Target, the cAMP-binding domain of CRP or of a regulatory subunit of cAMP-dependent protein kinases, from Bacteroidota (the sequence may be one domain of a longer protein): MYDLLIGNIKELVPITEDESKLIQKSFEPVYLKKKQFLLQSGEYSNHMRFISQGCVKLYSIDELGAEHILQFGIGGWWINDLYAYLTQKPATFFIQAITPSTVLQIHRDRLNELFDKIHRLDRFFRIKTQNGYVALQERTINSMSQSAEQRYLDFLGRYRDIEQQIPQYMLASYLGVTPEHLSAIRKNIRDY

Starting binder, a 64-residue minibinder: MEKISKSMYRIMQVAYELIKQQIEIIEKYAPKDNPQGKTQLERLRKQLPGFEEVLKEQEKARKQ

A model of the two together, with the target as the first chain:
């Protein structure tokens, strides 16, 4: 349950065995059935969240009722409405399970206490935040300079496990194309 | 109003600077009728004042 969380932290900062135990005690599991919400627009986001297992989406709904998927998440990933968490203003996004999922979360007050005991976690979360925004920047730039086919190929190269777990209309939404257009792209690529 | 932790303040500063950079990139390089760029820009522009407000309040609290 906690192996992915501890491994993810250890990739960026050293932690001792005692610190690892303290981190594990500080995170609580949340179990989600398919379509169950972890966060809904308008709620306050009081937790940092790490996906231990499953697949989730972070998305908003526009005035016409269309979903705009900002991010998918699978095991080993952090996911949050970070704006809402940091500013303590109401969430503008939903976090919802696509498949049955286990999410490890820590309340913001408990995380602050943990920073006092494990100072290097402050650096870990700063790096994770920076890397998350850099990845979003790269995705945005690529969307302005690449064809829909190239964006799909880049997605497969990075996120094949997600592609296998989500309906195609969600992937179309994420890539900024119609489902029909995505279907044509997939057919063209798969036949070779 | 309340001082947030030093760690959260630093994380918020990083997020704020990265959001500003993203807005500048989209404004400079996105074609005007690119739907993804437009959606991202609208989202980021909505978030920026919230970050600015909270950071400004935290700066005042930390100088006192």
């Amino acid at each position: 349950m906690y192996d992915l969380l501890i491994g993810n932290i250890k990739e960026l900062v050293p932690i001792t065995e005692d610190e690892s135990k303290l981190i594990q005690k500080s995170f609580e599991p949340v179990y989600l059935k398919k379509k169950q919400f972890l966060l809904q627009s308008g709620e306050y986001s009081n937790h940092m969240r790490f996906i231990s297992q499953g697949c989730v989406k972070l998305y908003s709904i526009d005035e016409l009722g269309a979903e705009h998927i900002l991010q998918f998440g699978i095991g080993g990933w952090w996911i949050n409405d970070l704006y809402a968490y940091l500013t303590q203003k109401p969430a503008t996004f939903f976090i919802q399970a696509i498949t049955p999922s286990t999410v490890l979360q820590i309340h913001r007050d408990r995380l602050n206490e943990l920073f006092d005991k494990i100072h290097r976690l402050d650096r870990f979360f700063r790096i994770k935040t920076q890397n998350g925004y850099v990845a979003l920047q790269e995705r945005t730039i690529n969307s302005m300079s690449q064809s829909a086919e190239q964006r799909y190929l880049d997605f497969l190269g990075r996120y094949r496990d997600i592609e296998q777990q989500i309906p195609q209309y969600m992937l179309a939404s994420y890539l900024g194309v119609t489902p029909e257009h995505l279907s044509a792209i997939r057919k063209n690529i798969r036949d070779y | 109003m309340e001082k947030i932790s030093k760690s959260m303040y630093r994380i918020m500063q990083v997020a704020y600077e990265l959001i500003k950079q993203q807005i500048e990139i989209i404004e400079k390089y996105a074609p005007k009728d690119n739907p993804q760029g437009k959606t991202q820009l609208e989202r980021l522009r909505k978030q920026l004042p919230g970050f600015e407000e909270v950071l400004k309040e935290q700066e005042k609290a930390r100088k006192q």

The structures here are modelled and so are the binding outcomes, so read every gain or loss as a prediction, not a measurement.

## Trial 1: V54I

Binding-wise, the V54I variant is predicted to be impaired, so the starting design remains the current lead. Position 54 is in the binder's helix 2, where Val54 rests against the target's Thr87. Ile54 keeps that contact. Elsewhere, the binder's Pro31 loses its contact with Met144, Gln36 its hydrogen bond to the backbone of Tyr174, and Arg43 its packing on Leu70. Isoleucine is slightly larger than valine, and the extra bulk may fit less well here.

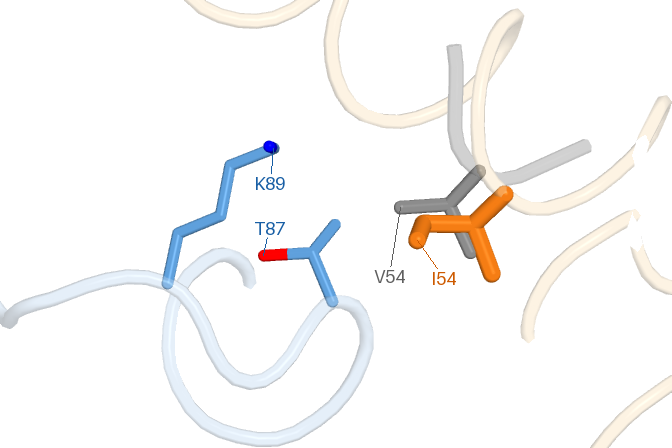
Close-up of V54I, with the old side chain in gray, the new one in orange and the target's Thr87 and Lys89 in blue. Here and below, any dashes link polar atoms that lie close in one sampled model; the discussion ignores those that don't recur across predictions.

## Trial 2: Q22E and V54L

The model suggests that Q22E with V54L leaves affinity for the target lower than before, and the current lead stays. Gln22, in helix 1, packs against the target's Gln137; Glu22 turns to Thr140 instead, with a hydrogen bond. In helix 2, Leu54 touches Thr87 just as Val54 does. The binder's Ser5 and Met8 lose contacts with Asn112 and Phe115. The edits come as a pair, so the predicted loss can't be pinned on either one.

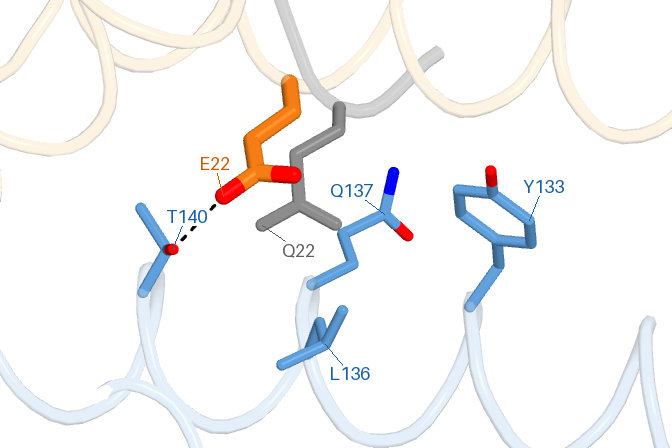
Close-up of Q22E with the target's Tyr133, Leu136, Gln137 and Thr140.

## Trial 3: E53Q

E53Q vs. the current lead: weaker, by prediction, and the lead is kept. Glu53 sits in helix 2 and forms a salt bridge with the target's Lys89. Gln53 still reaches that lysine, but through a hydrogen bond alone. The binder's Ile26 also picks up a contact with Met144, which doesn't make up the difference. The likely reason is charge: glutamine is close to glutamate in size but has no negative charge to offer a lysine.

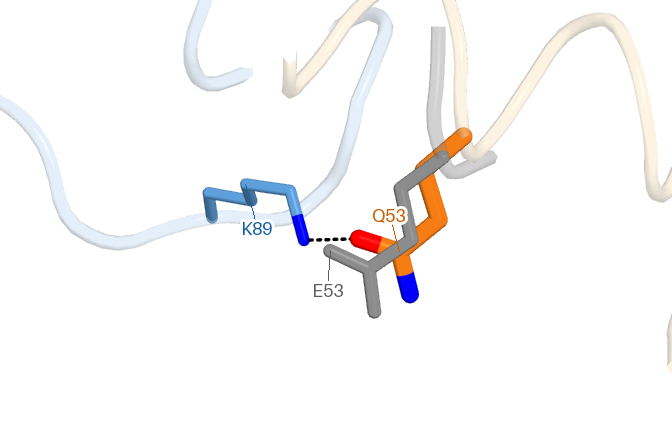
Close-up of E53Q with the target's Lys89.

## Trial 4: Q47E

Binding-wise, the Q47E variant is predicted to be about unchanged, so it isn't carried forward. Residue 47 is in helix 2, and both Gln47 and Glu47 lie against the target's Tyr83. Contacts shift further away: the binder's Ser5 lets go of Asn112 and Ser7 of Phe115, while Leu18 gains Val134 and Thr39 gains His68. The two side chains are similar in size and both polar, which may be why the swap costs so little.

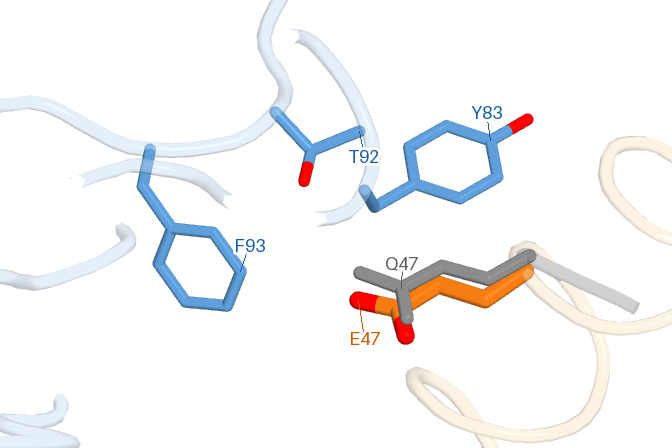
Close-up of Q47E with the target's Tyr83, Thr92 and Phe93.

## Trial 5: R43K

The model suggests that R43K leaves affinity for the target far lower than before; the current lead stands. In helix 2, Arg43 packs against the target's Leu70 and Phe93. Lys43 has no placement the model is sure of, so its contacts can't be read. Both residues are positively charged, so charge alone doesn't seem to be what matters. Arginine's broad, flat end group may simply cover these hydrophobic neighbors better.

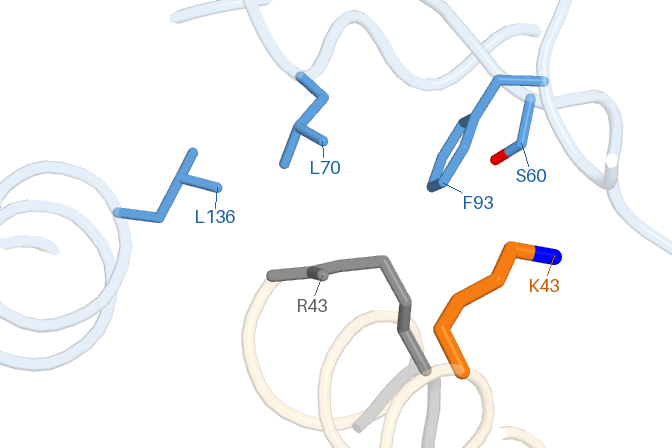
Close-up of R43K with the target's Ser60, Leu70, Phe93 and Leu136.

## Trial 6: F51N

F51N vs. the current lead: far weaker, as modelled, and the edit is dropped. Phe51 is a helix 2 residue that lies against three target side chains, Tyr83, Leu86 and Thr87. Asn51 isn't placed with any confidence. Asparagine is smaller, polar and not aromatic, so it probably can't replace the hydrophobic surface that phenylalanine brings to this patch.

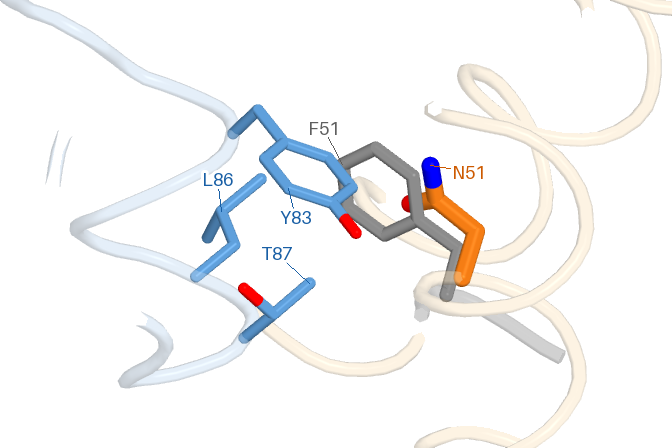
Close-up of F51N with the target's Tyr83, Leu86 and Thr87.

## Trial 7: I11K and Q22E

Binding-wise, the variant with I11K and Q22E is predicted to be impaired, and the current lead holds. Both positions are in helix 1. Ile11 nestles among the target's Leu86, Phe125, Arg126 and Thr129, while Gln22 packs on Gln137. Neither new side chain gets a reliable position. A lysine at 11 would bring positive charge to a hydrophobic spot that also holds an arginine, which may hurt, but the pairing leaves each edit's share unknown.

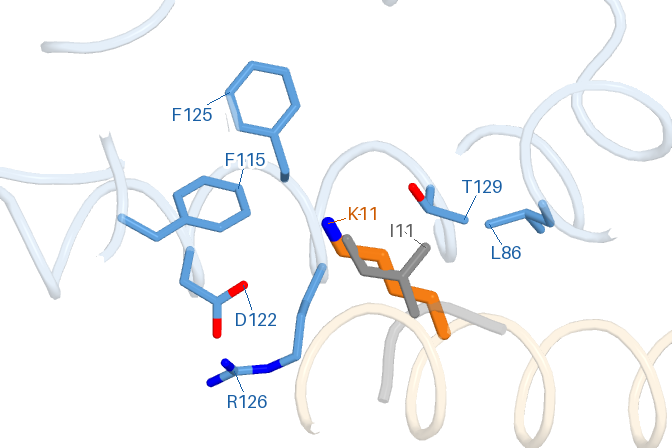
Close-up of I11K with the target's Leu86, Phe115, Asp122, Phe125, Arg126 and Thr129.

## Trial 8: I26L

The model suggests that I26L leaves affinity for the target about where it was, so the current lead doesn't change. Ile26, toward the end of helix 1, packs on the target's Thr140, and Leu26 does the same. Some contacts fade elsewhere: the binder's Ser5 with Asn112, Met8 with Tyr85 and Ile25 with Gln137. Isoleucine and leucine are equally sized hydrophobic residues, which fits the small predicted effect.

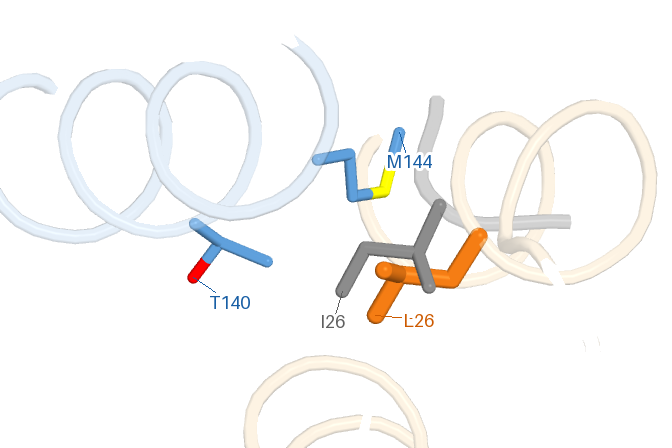
Close-up of I26L with the target's Thr140 and Met144.

## Trial 9: N34L

N34L vs. the current lead: weaker, by prediction, and it goes no further. Asn34 lies in the loop between the two helices, only grazing the target's Ser143 and Met144. Leu34 has no dependable placement. With so little contact to begin with, the interface doesn't explain the drop. One possibility is that a polar residue suits this loop better than a greasy one.

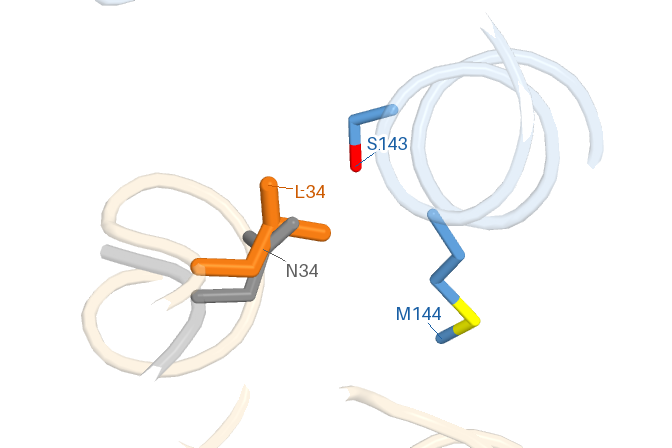
Close-up of N34L with the target's Ser143 and Met144.

## Trial 10: Q47L

Binding-wise, the Q47L variant is predicted to be badly impaired, and the current lead remains. This is the helix 2 position facing the target's Tyr83, where Gln47 packs and where Glu47 was modelled as an even trade. Leu47 can't be placed with confidence. Leucine is near glutamine in size but has no polar group, so the spot may call for polarity.

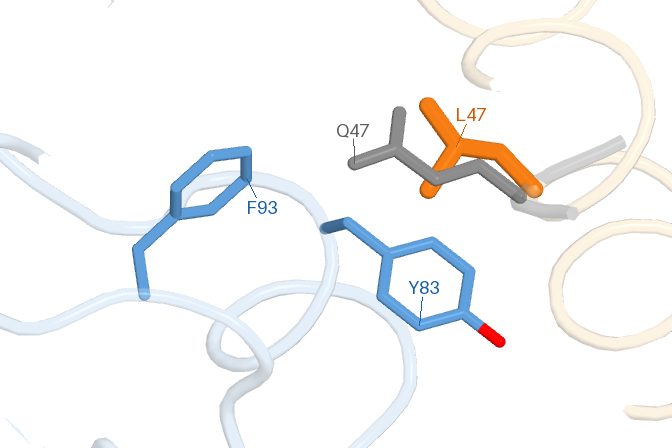
Close-up of Q47L with the target's Tyr83 and Phe93.

## Trial 11: I19T

The model suggests that I19T leaves affinity for the target higher than before, and the variant becomes the current lead. Ile19, in helix 1, packs on the target's Tyr133. Thr19 is smaller and has only a faint contact with that tyrosine. Less contact alongside a better prediction is not something the interface explains. A smaller, more polar side chain may be more at ease here.

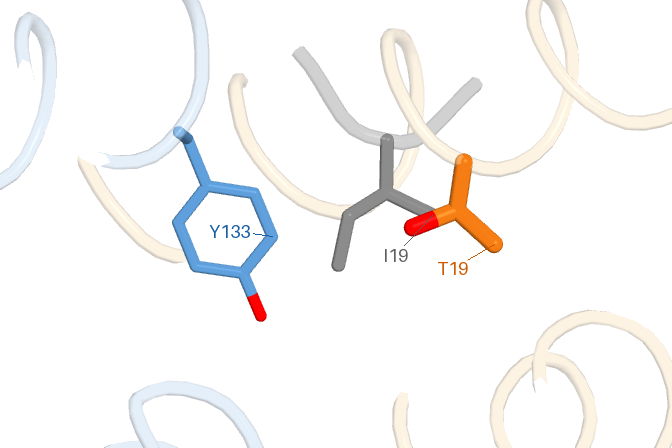
Close-up of I19T with the target's Tyr133.

## Trial 12: S7P

S7P vs. the current lead: stronger, as modelled, so Pro7 joins Thr19 in the new lead. Position 7 is at the start of helix 1. Ser7 hydrogen-bonds to the target's Asp122 and packs on it; Pro7 gives up the hydrogen bond but packs on both Phe115 and Asp122. The binder's Gln22 also gains a hydrogen bond to the backbone of Tyr133, and contact with Met144 passes from Ala30 to Asn34. Proline's hydrophobic ring probably suits the phenylalanine.

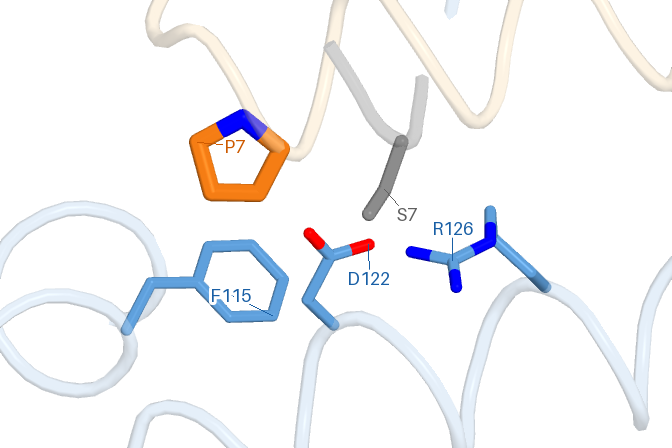
Close-up of S7P with the target's Phe115, Asp122 and Arg126.

## Trial 13: A15L and R43G

Binding-wise, the variant with A15L and R43G is predicted to be badly impaired, and the current lead is kept. In helix 1, Ala15 packs on the target's Tyr133, whereas the larger Leu15 packs on Leu82. In helix 2, Arg43 covers Leu70 and Phe93, and Gly43, with no side chain, holds no steady contact. Losing Arg43 was already costly in the R43K variant, so R43G may carry much of the drop, but this pair doesn't separate the two edits.

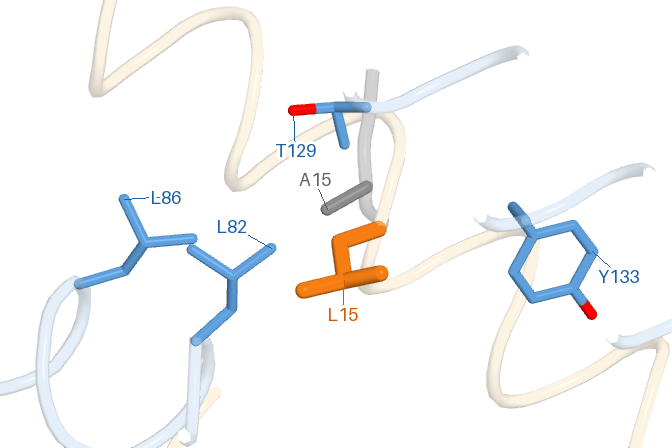
Close-up of A15L with the target's Leu82, Leu86, Thr129 and Tyr133.

## Trial 14: L18G

The model suggests that L18G leaves affinity for the target about where it was, and the current lead stays. Leu18, in helix 1, packs on the target's Gln130 and Tyr133; Gly18 has only a slight contact with Tyr133. The binder's Gln22 and Asn34 lose hydrogen bonds, while Arg10 gains packing on Arg126 and the backbone of Ala15 a hydrogen bond to Tyr133. Those gains may offset the losses, though the contacts don't settle it.

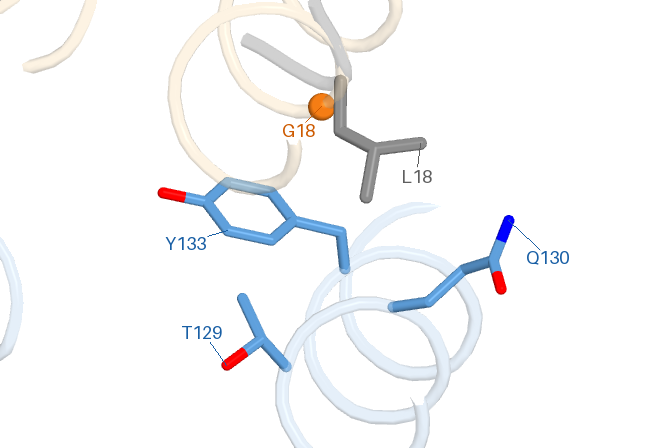
Close-up of L18G with the target's Thr129, Gln130 and Tyr133.

## Trial 15: P7N

P7N vs. the current lead: far weaker, by prediction, so Pro7 stays. Asn7 hydrogen-bonds to the target's Asp122 and packs on it, but contact with Phe115 is gone. The binder's Arg10 also loses its salt bridge with Asp122. As with Ser7, a hydrogen bond to Asp122 doesn't seem to make up for proline's hydrophobic contact with the phenylalanine.

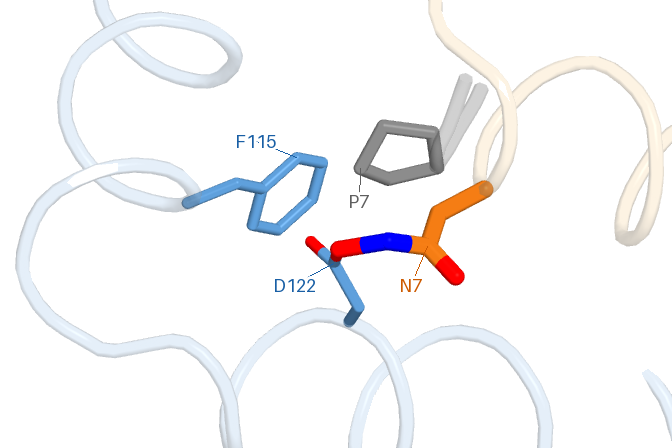
Close-up of P7N with the target's Phe115 and Asp122.

## Trial 16: E2V and M8E

Binding-wise, the variant with E2V and M8E is predicted to be improved, and it becomes the current lead. Glu2, in the loop before helix 1, has no steady contact, while Val2 packs on the target's Gln88. Met8, in helix 1, packs on Tyr85, Leu86 and Phe115; Glu8 trades them for a salt bridge with Arg108 and a hydrogen bond to Asn112. The backbone of the binder's Lys3 also hydrogen-bonds to Arg108. Opposite charges plausibly help, but the edits arrive together and the credit can't be divided.

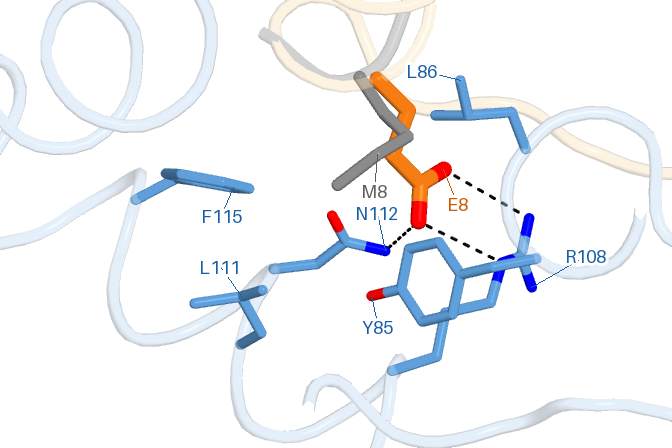
Close-up of M8E with the target's Tyr85, Leu86, Arg108, Leu111, Asn112 and Phe115.

## The final design

The last lead is the best overall, and its affinity is predicted to be far higher than the starting design's. It carries E2V, S7P, M8E and I19T: MVKISKPEYRIMQVAYELTKQQIEIIEKYAPKDNPQGKTQLERLRKQLPGFEEVLKEQEKARKQ

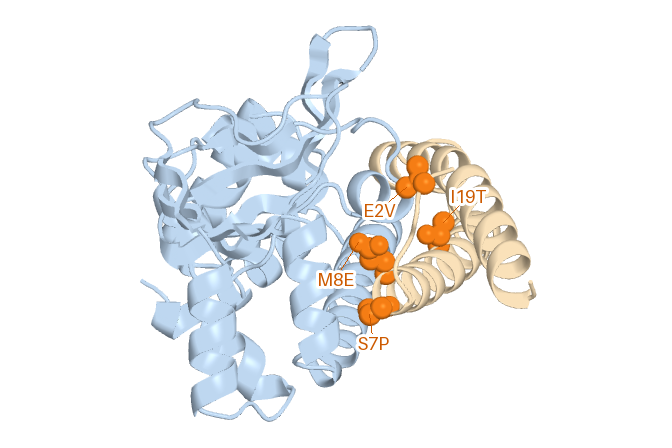
The whole final complex, with the target in pale blue, the binder in pale orange and the side chains that differ from the start as orange spheres.

## What this target wants from a binder

The predictions favor a helix 2 that keeps its key side chains. Position 43 wants arginine over the target's Leu70 and Phe93: lysine is far worse, and glycine appears only in a far weaker pair. Position 51 wants a large aromatic residue against Tyr83 and Thr87, not a small polar one. Position 53 wants a negative charge for Lys89. Position 47, facing Tyr83, accepts glutamine or glutamate but not leucine. At 54, valine is the safe choice; isoleucine is weaker, and leucine is untested alone.

On helix 1, proline at 7, beside Phe115 and Asp122, is favored over serine and asparagine, and threonine at 19 over isoleucine, near Tyr133. Glutamate at 8, facing Arg108, looks promising, but was tried only alongside valine at 2. A hydrophobic residue at 11 and glutamine at 22 are sensible to keep, though their replacements were never tested singly. Positions 18 and 26 look more forgiving.

What to avoid, on these predictions, is trimming the arginine or phenylalanine of helix 2, or putting leucine at 47 or in the loop at 34.